Changes to a nanobody modelled against a Pedobacter protein

The target was a glyoxalase/fosfomycin resistance/dioxygenase domain-containing protein from Pedobacter, possibly a single domain of it.

Target sequence: MSNVIRYASVYIQNETESISFYTQYLKFTFCENVKLGVDEEWWILRKDERAETGIILIKLSTKALSKSTLILHTHDCILAYCRLREAGATELSTPLYSSLGLSFSFYDPNGNKIMLLEERKYNDLEI

Starting nanobody, numbered sequentially along the chain: QVQLVESGGGLVQAGGSLRLSCVVSGSISSDDVMGWYRQAPGKQRELVAAITSEGYTAYVDSVKGRFTISKDNAKKTVYLQMNSLKPEDTADYFCNLDRRRRGRGDVWGQGTQVTVSS

Here is the predicted structure of the unmutated complex.
């Protein structure tokens, strides 16, 4: 099977503020700006230019009200939590175990939810 | 084979203090992350405090300024000093060893109950 997720997308209101959030806190790299006619504009972010996946920040000419949740992998959830707090991120949820593993969430400037997830083998955790 | 044994829990009045200890038996790596989690009835197990291998300490907001995590590498022991205890701190407290090196997985202790009476 050859289908894979290539990009996830979120709606944004301010490109400068949004690009800063995703590059500063989540360490994405801005790669490309694409204009799709008069009503839609994209900012493409990847971890580096060779990465096969990434995020597209979508600005529409009308104000978008829908919010999305992005679930991103982290190798070390607790370290990520510490580093984000030290960098000034606010509204971080308490790291919790679930059936998927250890995770916490916070929000981008547009109200999109960002969840950082460190997956764990569930049979070692009886919660 | 690694085991964690917690001790130091008990009943204490609001405003009081307790010190939890977690002794690790078996092999640990310098990269391993140790921490304390708690679980109240009907709730998910949540982080309280952790020490990463890089020396960072993490505290959740509800305990920051009141709880202190520390470790003694020679004794393979992690401590949680709990001051200014509140009834909402009542929970089972679990020590966790997060083995960062490939193939190890998490290790949990059996837990120690902390009950804070009003």
């Amino acid at each position: 099977m050859s289908n894979v997720i290539r990009y996830a997308s979120v709606y944004i209101q301010n490109e400068t503020e949004s690009i800063s959030f995703y590059t500063q806190y989540l360490k994405f790299t801005f790669c490309e700006n694409v204009k799709l006619g008069v009503d839609e504009e994209w900012w493409i972010l990847r971890k580096d230019e060779r990465a096969e996946t990434g995020i597209i920040l979508i600005k529409l000419s009308t104000k978008a009200l829908s919010k999305s949740t992005l679930i991103l992998h982290t190798h070390d959830c607790i370290l990520a939590y510490c580093r984000l707090r030290e960098a000034g991120a606010t509204e971080l949820s308490t790291p919790l175990y679930s059936s998927l593993g250890l995770s916490f969430s916070f929000y981008d400037p547009n109200g999109n939810k960002i969840m950082l997830l460190e997956e764990r083998k569930y049979n070692d955790l009886e919660i | 084979q690694v085991q964690l044994v917690e001790s130091g829990g008990g009943l204490v009045q609001a405003g009081g203090s307790l010190r939890l200890s977690c002794v690790v038996s078996g092999s640990i790596s310098s990269d391993d992350v140790m921490g304390w989690y708690r679980q109240a009835p009907g709730k998910q197990r949540e982080l309280v405090a952790a020490i990463t291998s890089e020396g960072y300490t993490a505290y959740v907001d509800s305990v920051k300024g009141r709880f202190t995590i520390s470790k003694d590498n020679a004794k393979k022991t992690v401590y949680l000093q709990m001051n200014s205890l509140k009834p909402e701190d009542t929970a089972d407290y679990f020590c966790n060893l997060d083995r960062r090196r490939r193939g190890r997985g998490d290790v949990w202790g059996q837990g120690t109950q902390v009950t804070v009476s009003s």

All structures and binding outcomes described here were computed rather than measured.

With R104K introduced into the binder's CDR3, predicted affinity fell, and the starting design was kept. The variant could not be placed reliably. R104 had made no stable contact, so the contacts did not explain the loss.

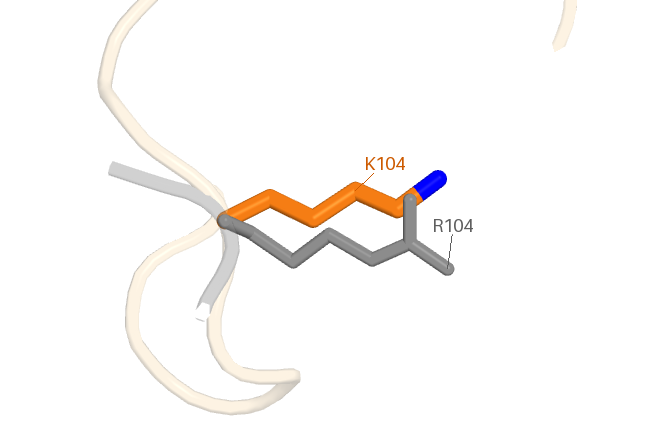
R104K, with no target residue near enough to draw; close-ups show old side chains in gray, new ones in orange and target residues in blue. Dashes in these pictures mark polar contacts in a single prediction; the text counts only contacts that most of the models share.

The effect of V33I with A50M was strongly unfavorable for predicted binding. Both original residues, in CDR1 and CDR2, had lain by the target's helical I78, with A50 packed against it. No dependable complex emerged, perhaps because the larger pair crowded that surface.

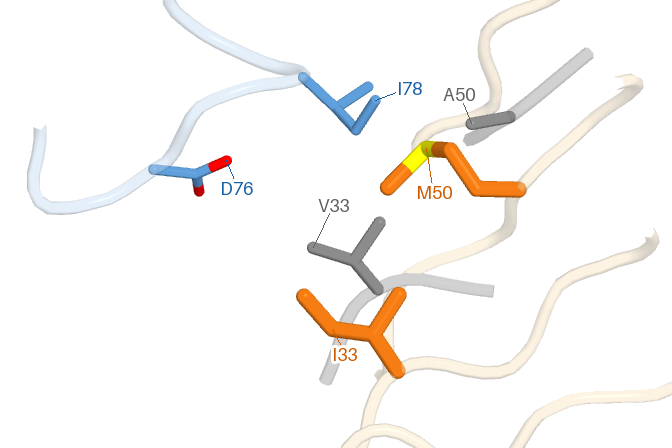
A50M and V33I near target D76 and I78.

When it came to Y56V in CDR2, predicted binding got worse. The tyrosine had rested on target L79 and E86, and the variant's position was uncertain. A short, branched valine may have covered this helix less well.

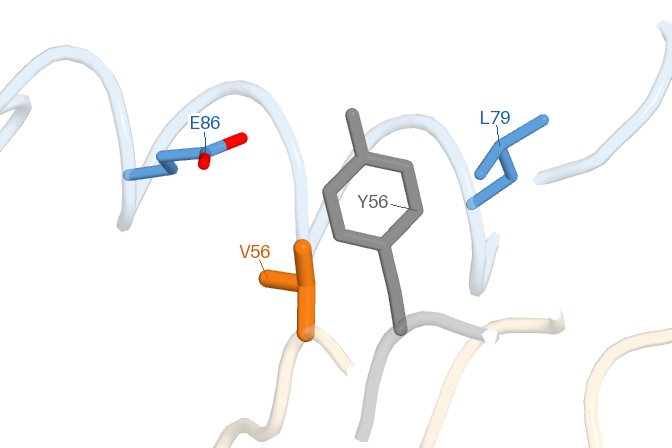
Y56V near target L79 and E86.

With A50Y and D98W introduced, predicted affinity fell sharply, and no convincing pose remained. The pair put a bulky ring where alanine had met target I78 and removed the salt bridge from CDR3's D98 to target R120. Either could have been costly.

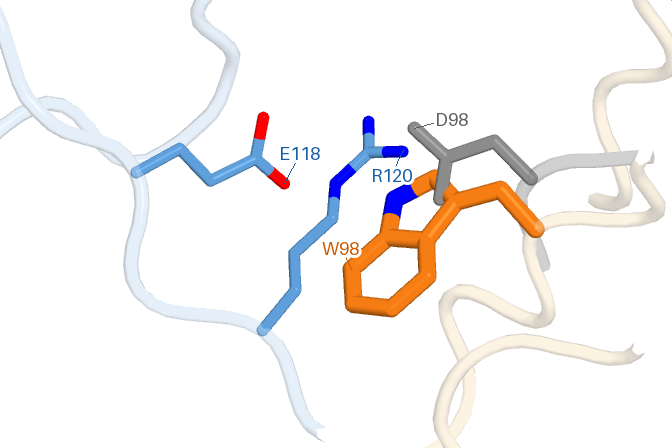
D98W near target E118 and R120.

Combining D98G and D106E also proved highly unfavorable in the prediction. Both aspartates had paired with target R120, and D106 had hydrogen-bonded to target Y97. Removing one acid and lengthening the other may have disrupted this network, though the model was too uncertain to show it.

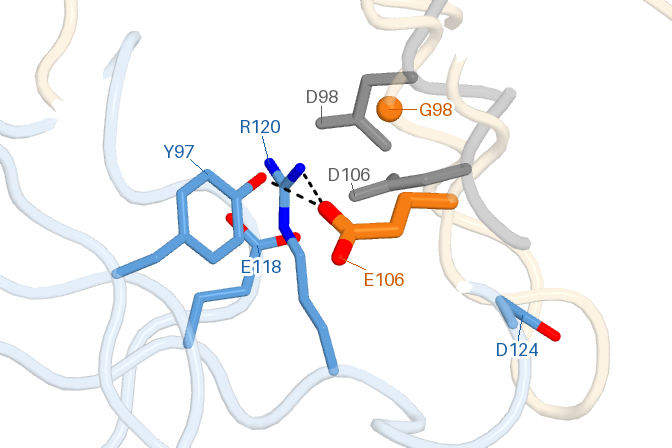
D106E and D98G near target Y97, E118, R120 and D124.

For V33I, D98R, R100L and D106E together, predicted binding stayed about where it was, and the starting design remained the best design so far. In a shifted pose, R98 took over the salt bridges from R100 to target D76 and E118. L100 packed against target D76 and L79, I33 reached L79, and E106 bonded to target Y97 without pairing with R120. The positive charge could apparently come from another loop position.

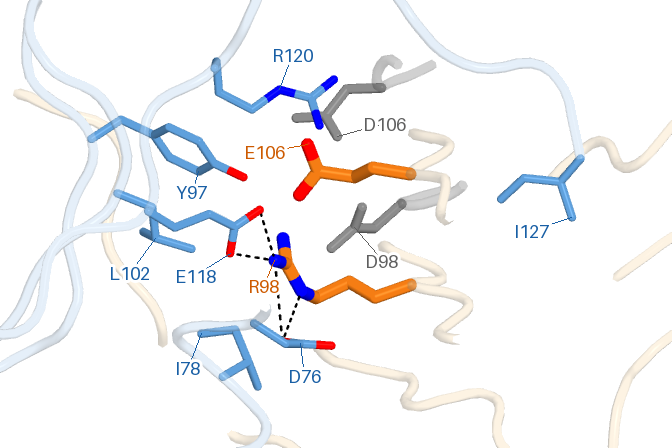
D98R and D106E near target D76, I78, Y97, E118 and R120.

With R100H alone, predicted affinity fell and the pose became unreliable. The arginine had bonded to the backbone of target H75 and paired with D76 and E118. Histidine, shorter and mostly uncharged, probably could not do the same.

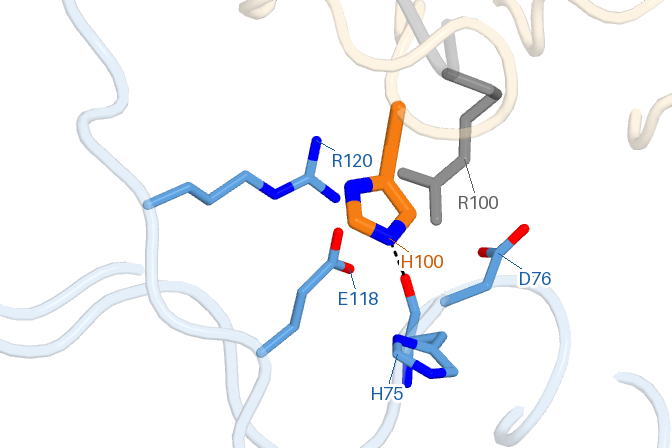
R100H near target H75, D76, E118 and R120.

The pairing of Y59R and R100L was very unfavorable for predicted binding and left no trustworthy complex. The backbone of Y59, in CDR2, had bonded to target R85, which an incoming arginine might repel. Leucine removed the salt bridges of R100, this time with no R98 to replace them.

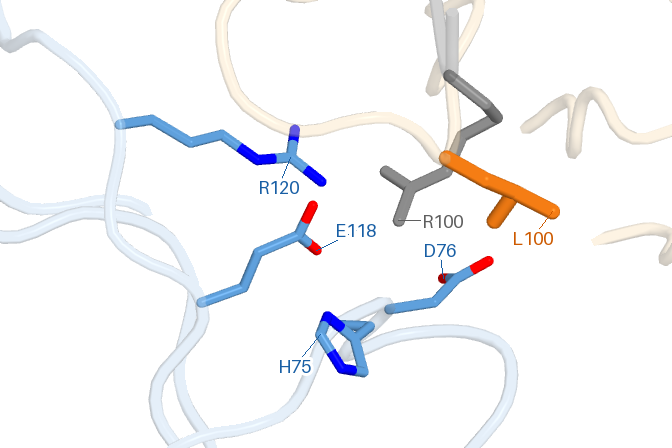
R100L near target H75, D76, E118 and R120.

In the round combining V33M, T52M, R100Y and D106Y, predicted binding got worse, again without a settled pose. V33 had only grazed the target and T52 had no lasting contact. The tyrosines removed salt bridges to target D76, E118 and R120, a plausible cause that was not tested separately.

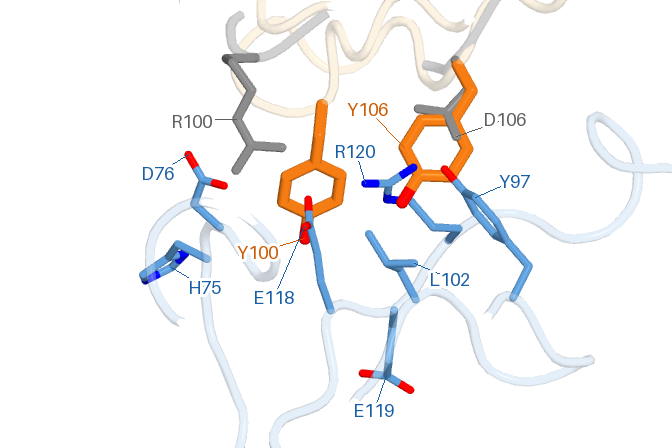
R100Y and D106Y laid onto the earlier pose, near target D76, Y97, E118 and R120.

With R100D introduced, predicted affinity dropped steeply. The variant could not be positioned with confidence, but an acid replacing the partner of target D76 and E118 would be expected to repel both.

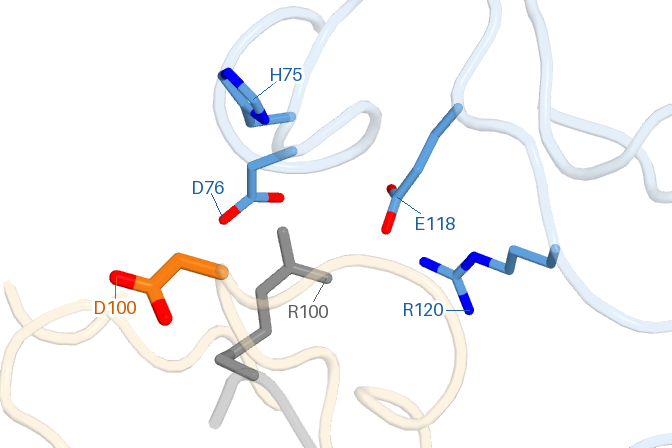
R100D near target H75, D76, E118 and R120.

The joint effect of T52D and D98N was markedly unfavorable for predicted binding, and no clear pose was found. The changes added a charge at a position without stable contacts and neutralized a partner of target R120. Their contributions could not be separated.

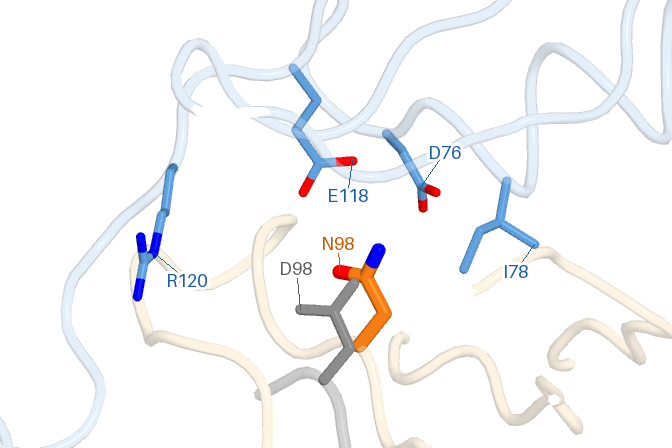
D98N near target D76, I78, E118 and R120.

When it came to E54Q, Y56M, R100K and G103R, predicted binding got better, and this became the best design so far. Q54 exchanged a salt bridge with target R83 for a hydrogen bond and packed on L79. M56 kept target E86 and moved from L79 to C82, while K100 preserved the arginine's contacts and R103 brushed target K121 and D124. The binder's T52 and A58 also settled onto the helix. A closer CDR2 fit may have helped, but no single change could be credited.

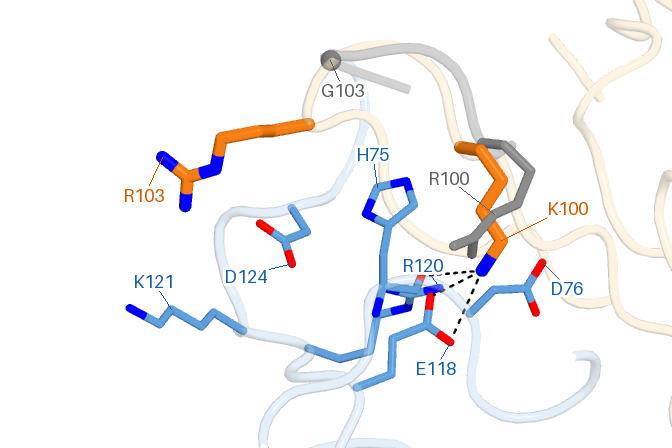
R100K and G103R near target H75, D76, E118, R120, K121 and D124.

With D98N, K100Q, R103H and G105H introduced into that design, predicted affinity held roughly steady, and they were not retained. Q100 lost the lysine's salt bridges, and neither histidine made firm contact. However, N98 hydrogen-bonded to target Y97, E118 and R120, and the binder's R99 gained a backbone bond to R120. Neutral polar contacts seemed able to substitute for the charge pairs.

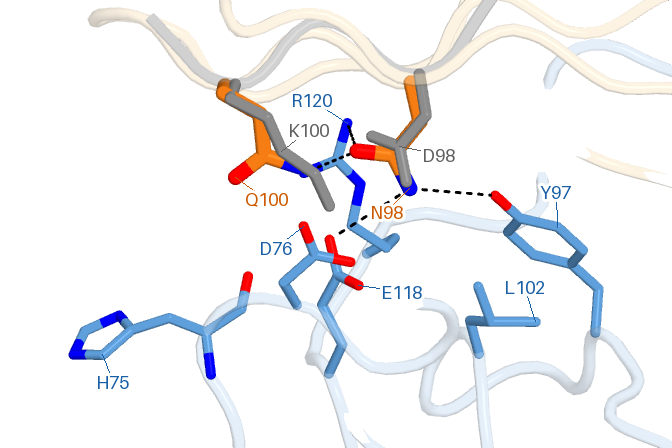
K100Q and D98N near target H75, D76, Y97, E118 and R120.

The single change Y59D was favorable for predicted binding and was carried forward. The backbone bond to target R85 persisted and the binder's S53 gained a hydrogen bond to target D76, although some packing was lost, including M56 on target E86. An acid near R85 probably improved the electrostatics, but no salt bridge from D59 appeared in this model.

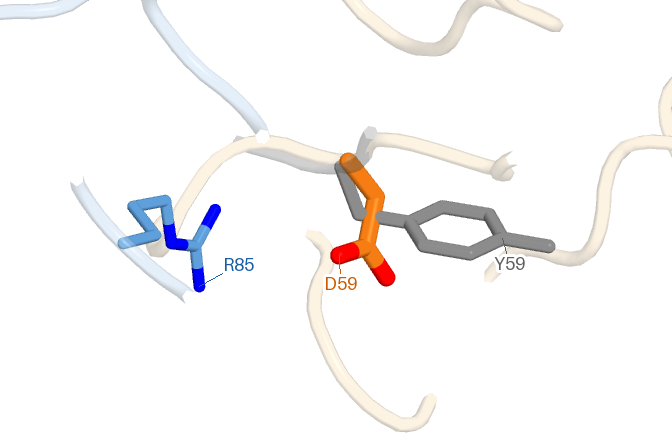
Y59D near target R85.

As for M56I, D59S, R99V and D106K, predicted binding got worse, and the changes were discarded. I56 packed on target E86 instead of C82, S59 kept the backbone bond to R85 without the charge, and position 99 stayed out of contact. K106 paired with target E118 instead of R120 and packed on Y97. New packing on target Y81 and C82 apparently did not offset losses that included the bond from the binder's S53 to D76.

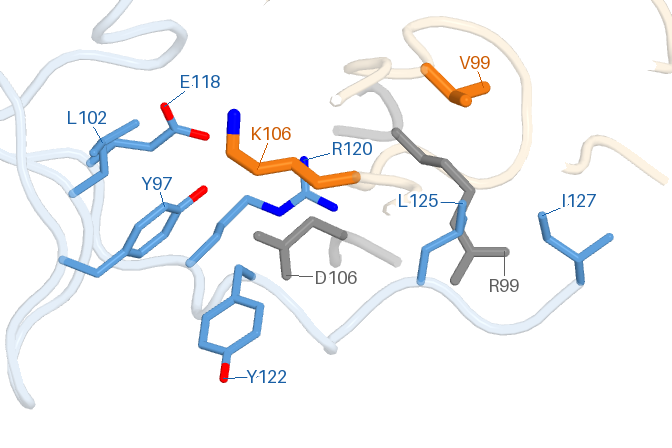
D106K and R99V near target Y97, L102, E118 and R120.

With A58V and D106A introduced, predicted affinity rose, giving a new best design so far. Alanine 58 had hardly reached the target, whereas valine packed against its Y81 and C82. A106 gave up the hydrogen bond to target Y97 and the salt bridge to R120, and the binder's Q44 lost a bond to the Y97 backbone. The added hydrophobic contact was the likelier source of the gain, though neither change was tried alone.

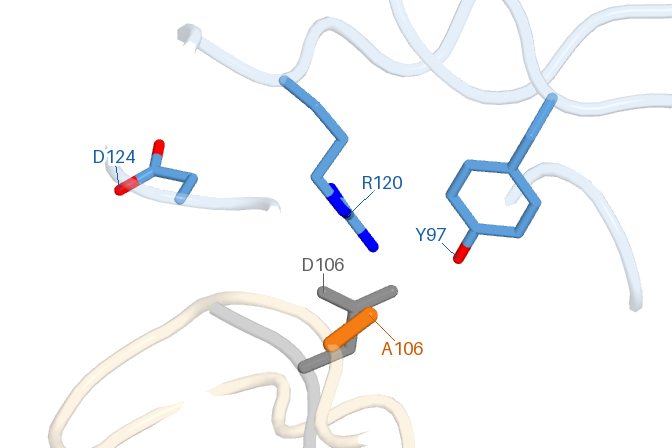
D106A near target Y97, R120 and D124.

The set V33T, V58I, D59Y and A106D was strongly unfavorable for predicted binding and was dropped. T33 bonded to target D76 and I58 packed on I78, Y81 and P95, but D106 lay near the like-charged target E118. Y59 lost both the backbone bond and the salt bridge that D59 by then made with target R85. The pose shifted, breaking the backbone bonds from framework R45 and L47 to target Y97 and P95, which may have outweighed the new contacts.

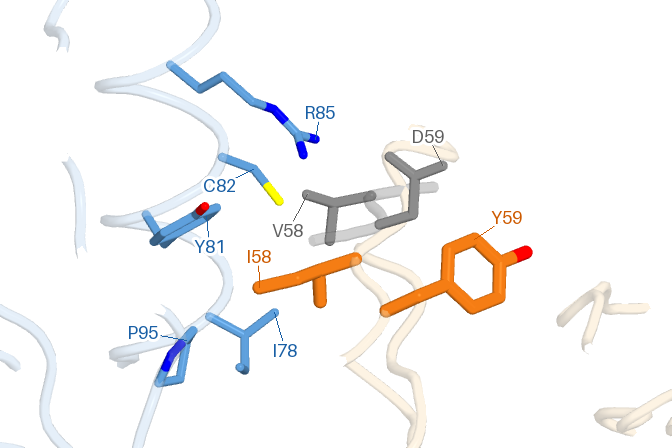
V58I and D59Y near target I78, Y81, C82, R85 and P95.

When it came to T52Q, M56W, N96W and R104Y, predicted binding got much worse, and none was kept. Positions 52 and 56 both left target C82, with W56 moving onto I78 and L79. W96, replacing a marginal contact, packed on target I78 and bonded to Y97, while Y104 removed a like charge near target R120 and K121. The binder shifted and its R45 lost the backbone bond to Y97, suggesting that the large rings had displaced it.

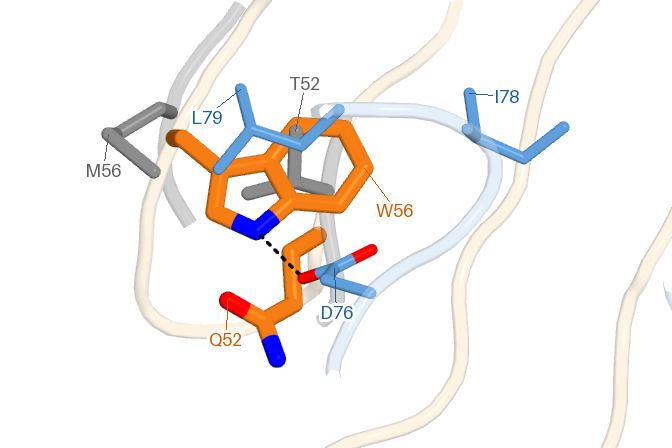
M56W and T52Q near target D76, I78 and L79, with the old binder laid onto the new pose.

The best design overall carried E54Q, Y56M, A58V, Y59D, R100K, G103R and D106A. It was predicted to bind far better than the starting design, with moderate confidence in the modelled interface.

Final sequence: QVQLVESGGGLVQAGGSLRLSCVVSGSISSDDVMGWYRQAPGKQRELVAAITSQGMTVDVDSVKGRFTISKDNAKKTVYLQMNSLKPEDTADYFCNLDRKRRRRGAVWGQGTQVTVSS

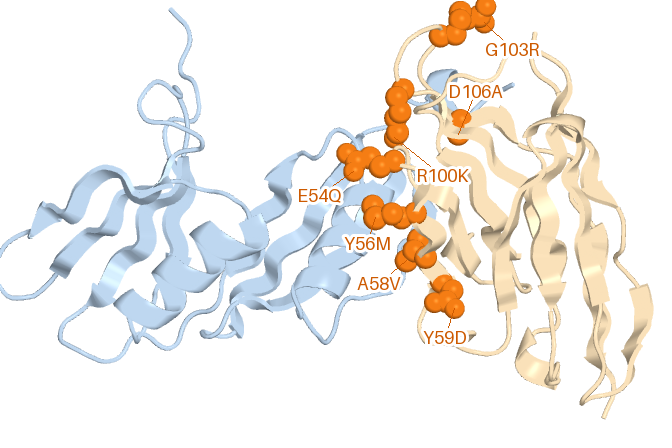
The final complex, with the target in pale blue, the binder in pale orange and side chains differing from the start as orange spheres.

The predictions favored a binder whose framework held the target's T94 to Y97 segment, through backbone bonds from R45 and L47 and aromatic packing from Y37 and W108. Against the target helix bearing I78, L79, Y81 and C82, they favored moderate nonpolar side chains, namely binder V33, M56 and V58, with alanine left at 50. Binder Q54 suited target R83, and an acid at 59 suited R85. The target's charged D76, E118 and R120 were served by lysine or arginine at binder position 100 and aspartate at 98, although coordinated replacements were tolerated and the acid at 106 was dispensable. The predictions argued against an acid at 100, uncompensated loss of its positive charge, and combinations that placed bulky residues against the helix or pulled the framework from its backbone bonds.